The target was an archaeal signal peptidase I, with this sequence: MEVLKGNFNEGNEKHRGWIIGHFIDEKSPFHSKDFEIKWGRYKKGDSKISIGKNLKSETLTIMIHGRLKIIFPEYKKTFILDKEGDYLFFPKNISHSWVAEEDCMIIGIRWPSIPNDQKIV

The starting binder was an antibody Fv, made of heavy and light variable domains: VH: EVQLVESGGGLVQPGGSLRLSCAASGFTFSNYWMSWVRQAPGKGLEWVANILPSGRFTYYLDSLKGRFTISRDNAKNSLYLQMNSLRAEDTAVYYCARQSRGIFGELDPWGQGTLVTVSS VL: DIQMTQSPSSLSASVGDRVTITCRASQGIRDYLAWYQQKPGKAPKLLLYAASSLQSGVPSRFSGSGSGTDFTLTISSLQPEDFATYYCQQYDDFDSTFGQGTKVEIK

The two are predicted to dock like this:
């Protein structure tokens, strides 16, 4: 039995907070094509510079603490995640961006984990 | 040095059309939202429109929808405002401004403006 | 549409005076507020963003405060180059809006 313990606040810079997915070394237990997971730690004022979308994958964002504004330009809609356990799900092919209005900790999940699935709009 | 230079202003009769241009330099134009803001003589500032980096989404002051069209050409580092069915109340100095990176942002820098006068 | 109301519309002051200008939003905008200075015949210049953050190159005598709906621009000791018109801007919405402006004149 191989049990691993660690801390995702350490050593996750290589993939910009993404800790599980297709981009991880295939020999790692954290490699997966079924889903990808982000350990998202943001400071107030952090934002996504570009508008992006996922061509085939679906997205779930889970708030741990802080305040995150998720933005859907196509529909002129925004959603605030600001309570522990708040979530936002959105399907594939939806243009989106985000702004951290306070220091945040979130968990982001996309499925499936596909190379080159993200497009800048 | 970041610079924005507007051109294309002038005198036009009511019902006429005019196309404004803004030439950008000193920054990566294709990374930024861009805005037009106008100021009637002796009056305050009024936001007109903005456009995202790729040019795909645009947003307008509600009273101007259908008459004004914002566009950009990233290969030429240029922003445009097509103004149709012009009215006397559209008389103003029109400023091009770089919006901070992201959909919600302050404006810095501004161009020096180009005057549009709509008069019979 | 978020309306921005500035007060006063104009004021007269002397060099060295402390000047205060207010801006009120019709709904909460958190700290998505900028202040601009405009001199006659010139384009506006950004002074402050995020309600209280000083733009690079702007003198420290300019300060901003407020959150939510009520915001204040303060010039701690007015200088000759500070006679201008000042505008607030909200950028919390897809459609940005400006206050009507405050003209600061020499007494």

The site combined target strand residues, including K69, I71, K76 and T78, with helical P73 and E74 and loop residues such as I49, I51, E101 and V121. At the start, heavy F57 and light F94 lay against the patch around target P73, while light CDR-L1 faced charged side chains. Antibody residues are labelled heavy or light and numbered sequentially along each chain, not by an antibody scheme. All structures and binding outcomes here were computed, and none was measured. Each variant was compared with the parent sequence, the best design up to that point.

The first variant combined heavy P53T and heavy I103T. The proline had no steady target contact, and the isoleucine packed against target I71. Predicted binding was greatly improved, and this became the parent sequence. The new threonines only grazed the target, but the pose shifted: heavy N31, W33 and L52 gained packing on target I49, I71 and P73, respectively, while light R30 lost its salt bridges to target E101 and E102. The gain probably came from this reseating, though neither replacement could be credited alone.

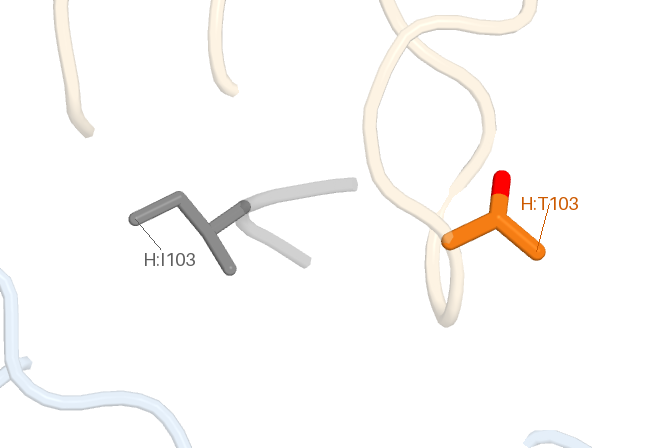
Heavy I103T, with the old binder laid onto the new pose, shows the old side chain in gray and the new in orange; target residues, blue in these close-ups, are too distant to appear. Here and below, any dashes link polar atoms that lie close in one sampled model; the description keeps to bonds found in a majority of the models.

Heavy G102P and heavy F104M came next, replacing a glycine that brushed target V99 and a ring that packed on target I71 and T78. Predicted binding was essentially unchanged, so the parent sequence stayed. The proline skimmed target S47 and I49, the methionine packed on target V99, and light-chain polar contacts rearranged. Gains and losses may have cancelled.

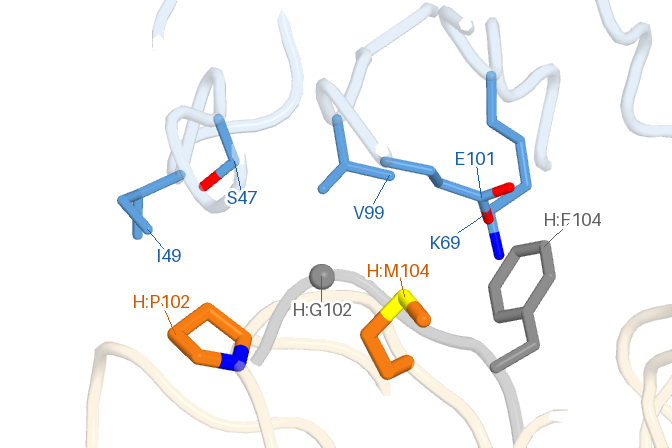
Heavy G102P and F104M with target S47, I49, K69, V99 and E101, the old binder laid onto the new pose.

Heavy Y59I was paired with light D95Y. The tyrosine had hydrogen-bonded to the backbone of target P73 and packed on target K76, with which the aspartate formed a salt bridge. The pair was predicted to impair binding and was dropped. Both new side chains merely brushed target K76, so the loss of either polar interaction could have been responsible.

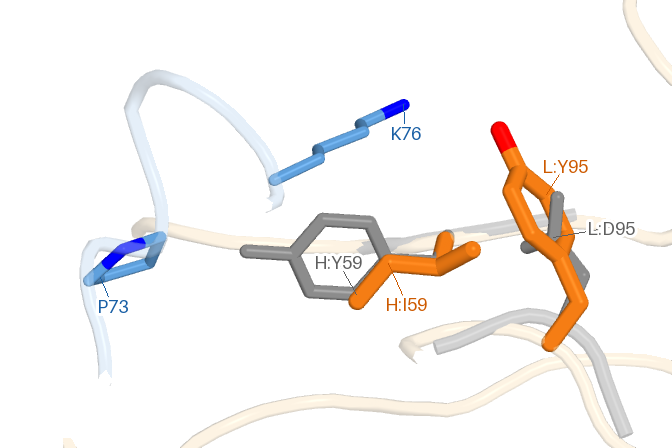
Heavy Y59I and light D95Y beside target P73 and K76.

Heavy F104L, on its own, replaced the ring lying on target I71 and T78. Predicted binding held about level, and the phenylalanine stayed. The leucine made no steady contact, suggesting that this packing contributed little.

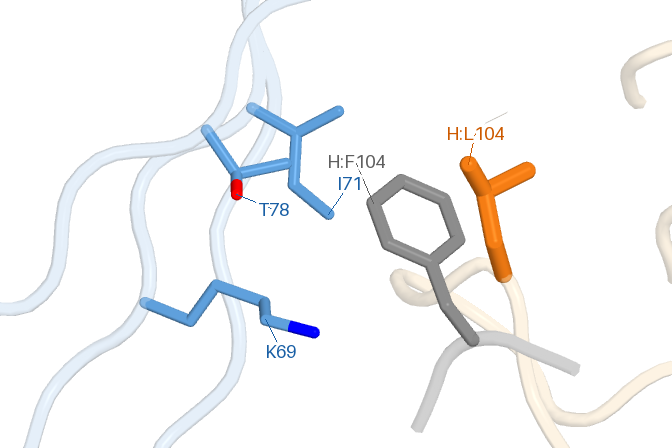
Heavy F104L near target K69, I71 and T78.

Another variant joined heavy Y59R to light R30L. The tyrosine had engaged target P73 and K76; the arginine had packed on target I80 and paired with target D82, close to the like charge of target R67. Predicted binding was sharply reduced, and both were discarded. The variant could not be placed reliably on the target, leaving no contacts to interpret. A positive charge near target K76 might have been unfavorable, but that remained conjecture.

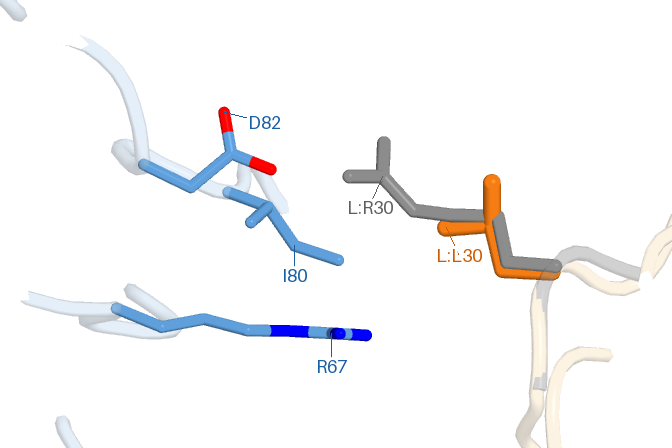
Light R30L with target R67, I80 and D82.

Light R30Y and light Y32H changed that same arginine and a tyrosine that hydrogen-bonded to target R67 and E101 and packed on target K69, I80 and E101. Together they were predicted to boost binding, and both entered the parent sequence. Light Y30 packed on target I80, light H32 kept the hydrogen bond and packing with target E101, and heavy R101 gained a backbone hydrogen bond to target S47. Covering the isoleucine without a positive charge beside target R67 plausibly helped, although the replacements were not separated.

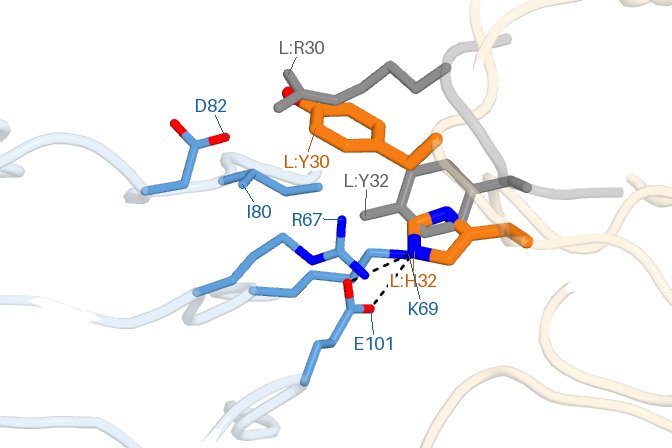
Light R30Y and Y32H among target R67, K69, I80, D82 and E101.

Light H32D and light D93E then replaced the histidine bonded to target E101 and an aspartate with no steady contact. This combination was predicted to diminish binding and was set aside. Light D32 formed a salt bridge with target K69 but sat near the negative target E101, while light E93 stayed out of contact. Repulsion may have outweighed the new ion pair, and several heavy-chain contacts also disappeared.

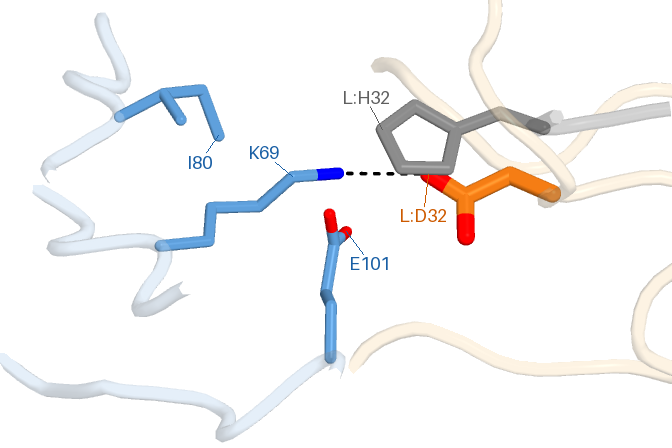
Light H32D near target K69, I80 and E101.

Heavy F57I was tried with light D93S. The phenylalanine had spanned target I51, P73, E74 and V121, whereas the aspartate had no steady partner. Predicted binding was reduced, and neither was kept. The isoleucine reached only target P73 and E74, the serine made no steady contact, and light D95 lost its salt bridge. A smaller side chain probably covered this broad patch less well.

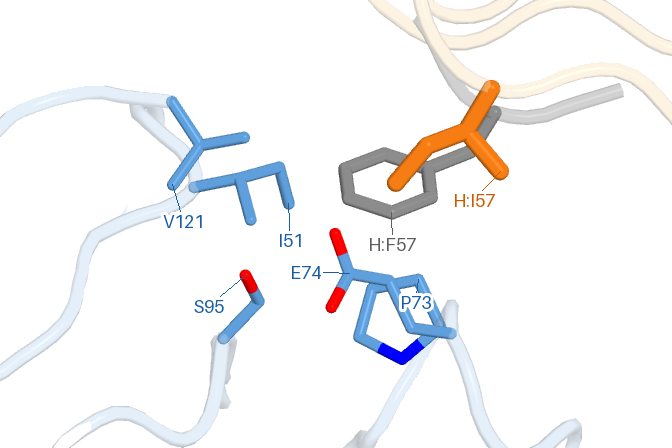
Heavy F57I with target I51, P73, E74, S95 and V121.

Light Y91L and light F94I replaced two aromatics, the former just reaching target K69 and the latter packing across target I71, P73, K76, K77 and T78. They were predicted to impair binding and were not retained. The leucine still grazed target K69, but the isoleucine packed only on target K76. That shrunken footprint was the likelier cause.

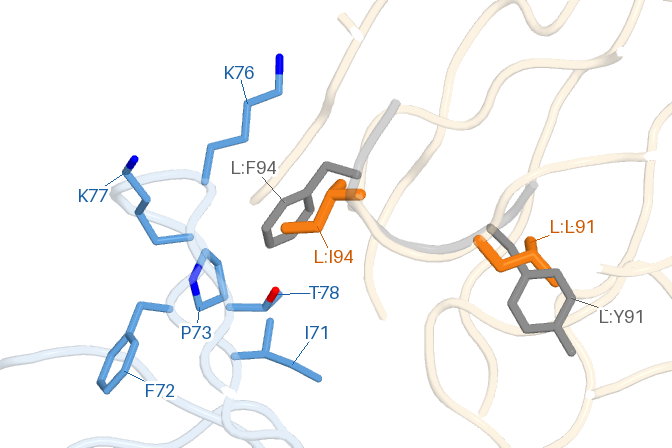
Light F94I and Y91L with target I71, F72, P73, K76, K77 and T78.

Light S96F enlarged a residue that had no steady target contact. Predicted binding was about the same, and the serine stayed. The ring found no partner either, so the added bulk apparently offered nothing.

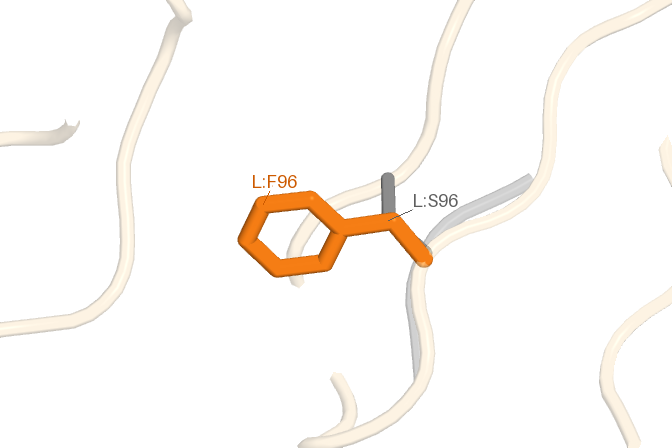
Light S96F, with no target residue close enough to draw.

Heavy G102F and light D93T changed a glycine lightly touching target K48, I49 and S97, and the non-contacting aspartate. Predicted binding fell, so both were dropped. Neither new residue made steady contact, and neighboring heavy R101 and T103 lost their hydrogen bond to target S47 and packing on target V99, respectively. The ring may have displaced CDR-H3 in a way proline had not. However, every variant altering light D93 had lost ground, so a role for that residue remained possible.

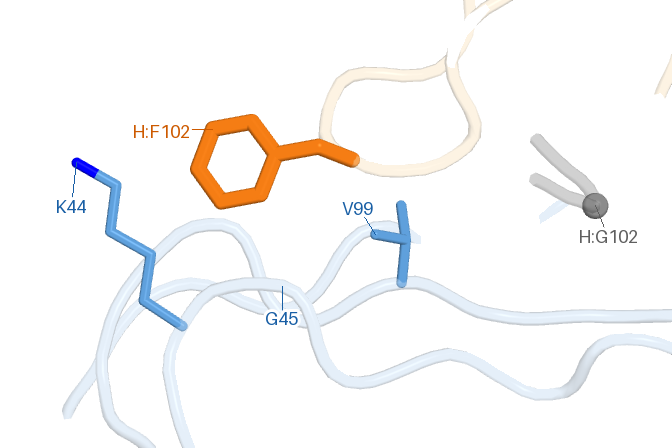
Heavy G102F with target K44, G45 and V99, the old binder laid onto the new pose.

Heavy S54I replaced a serine that hydrogen-bonded to the backbone of target V121. This single replacement was predicted to diminish binding, and the serine was retained. Isoleucine packed on the valine but had no hydroxyl, suggesting that the hydrogen bond was worth more than the hydrophobic contact.

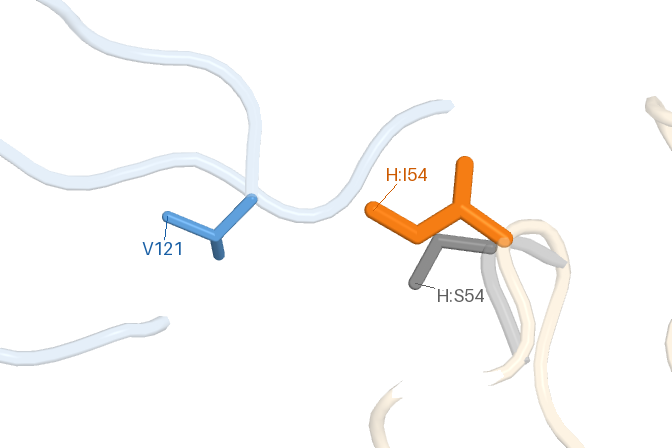
Heavy S54I beside target V121.

Heavy E106G removed a side chain with no steady target contact. Predicted binding hardly moved, and the parent sequence stood. The glycine also stayed out of contact; light F94 gained packing on target F72 while heavy R101 lost its contacts, perhaps an even trade.

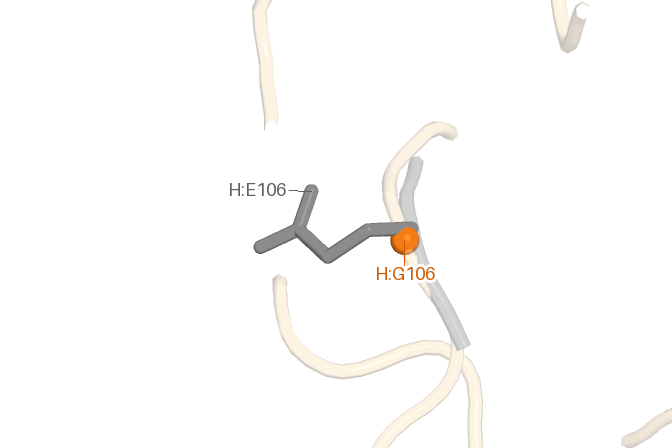
Heavy E106G, with no target residue near enough to appear.

Heavy L52I accompanied a return to light D95Y. The leucine had packed on target I51 and P73, and the aspartate had paired with target K76. Predicted binding was effectively unchanged, and neither was adopted. The isoleucine only skimmed those partners, but this time the tyrosine hydrogen-bonded to and packed on target K76. The salt bridge thus seemed replaceable, pointing toward heavy Y59I as the costlier part of the earlier pairing.

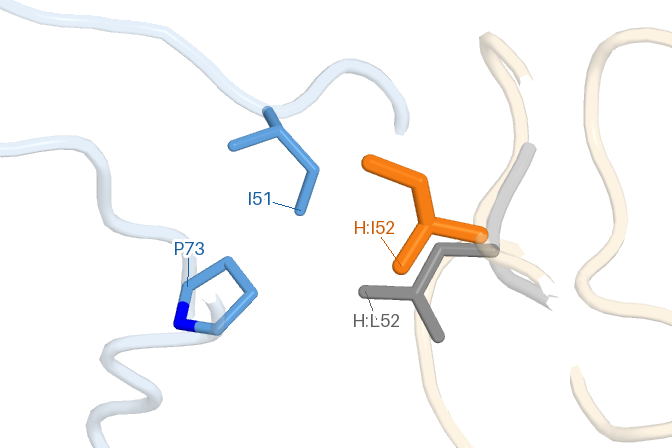
Heavy L52I with target I51 and P73.

Heavy N31L and light D92Y replaced an asparagine packed on target I49 and an aspartate grazing target K69 and T78. The variant was predicted to impair binding and was left behind. Both new residues made only glancing contacts, while light F94 lost packing on target T78 and heavy R101 its hydrogen bond. The added hydrophobic surface seemingly disturbed the fit.

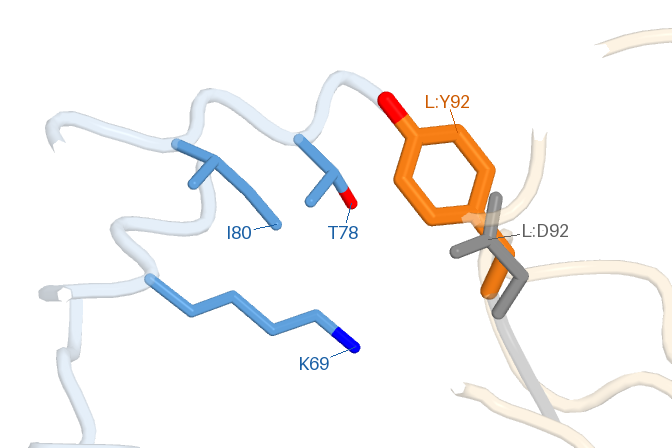
Light D92Y near target K69, T78 and I80.

Heavy R101M changed a residue that packed on target I49 and made a backbone hydrogen bond to target S47. Predicted binding stayed much the same, as did the parent sequence. Methionine lost the packing but kept the hydrogen bond, suggesting that the arginine side chain was dispensable.

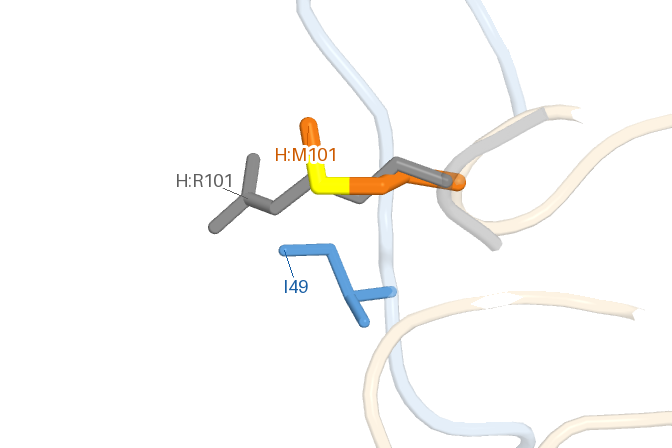
Heavy R101M beside target I49.

Heavy L52V shortened the leucine resting on target I51 and P73. It was predicted to improve binding and was carried forward. Valine packed only on target I51; heavy F57 gained contact with target S95, and heavy W33 lost target I71. Being smaller than leucine or isoleucine, valine may have let the neighboring ring settle better, though the contacts alone did not establish why.

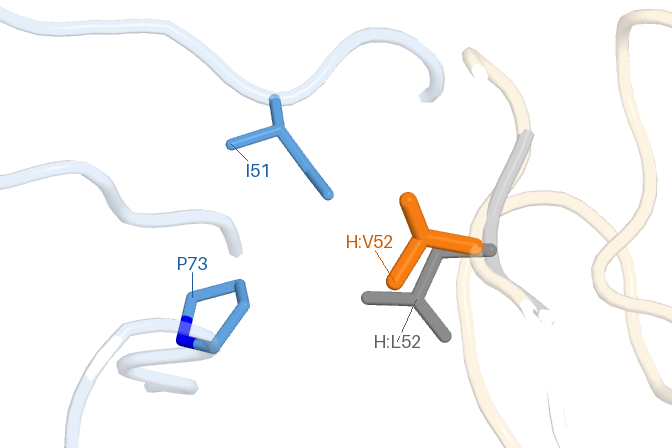
Heavy L52V with target I51 and P73.

The best design overall carried heavy L52V, P53T and I103T with light R30Y and Y32H. Its modelled interface was confident, and its predicted binding was greatly improved over the start. Its sequence was: VH: EVQLVESGGGLVQPGGSLRLSCAASGFTFSNYWMSWVRQAPGKGLEWVANIVTSGRFTYYLDSLKGRFTISRDNAKNSLYLQMNSLRAEDTAVYYCARQSRGTFGELDPWGQGTLVTVSS VL: DIQMTQSPSSLSASVGDRVTITCRASQGIYDHLAWYQQKPGKAPKLLLYAASSLQSGVPSRFSGSGSGTDFTLTISSLQPEDFATYYCQQYDDFDSTFGQGTKVEIK

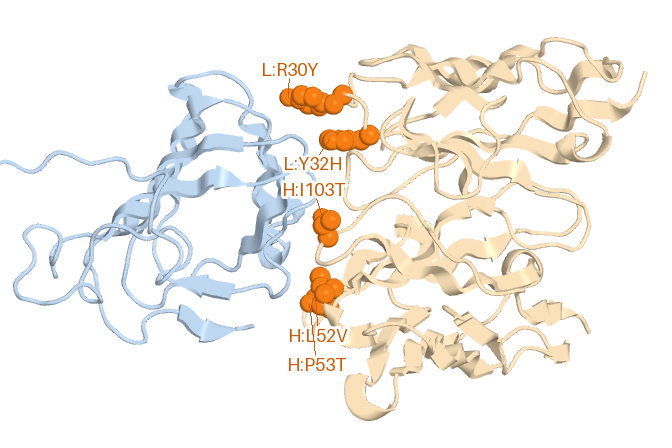
The final complex, with the target pale blue, the binder pale orange and side chains differing from the start as orange spheres.

For this target, the predictions favored broad aromatic contacts around target P73: heavy F57 reaching toward target I51 and V121, light F94 lying along the strand residues, and heavy Y59 hydrogen-bonding to the backbone. They also favored a small hydrogen-bonding side chain at heavy 54 for target V121, a compact hydrophobe at heavy 52 for target I51, and the threonine pair at heavy 53 and 103. Light Y30 on target I80 worked together with light H32 at target E101. Target K76 accepted aspartate or, in one setting, tyrosine at light 95, and heavy 101, 104 and 106 and light 96 tolerated the replacements tried. Although mostly on evidence from paired replacements, the predictions argued against exchanging the central aromatics for isoleucine, putting an acid at light 32 beside target E101, or adding bulk at heavy 102 or light 92.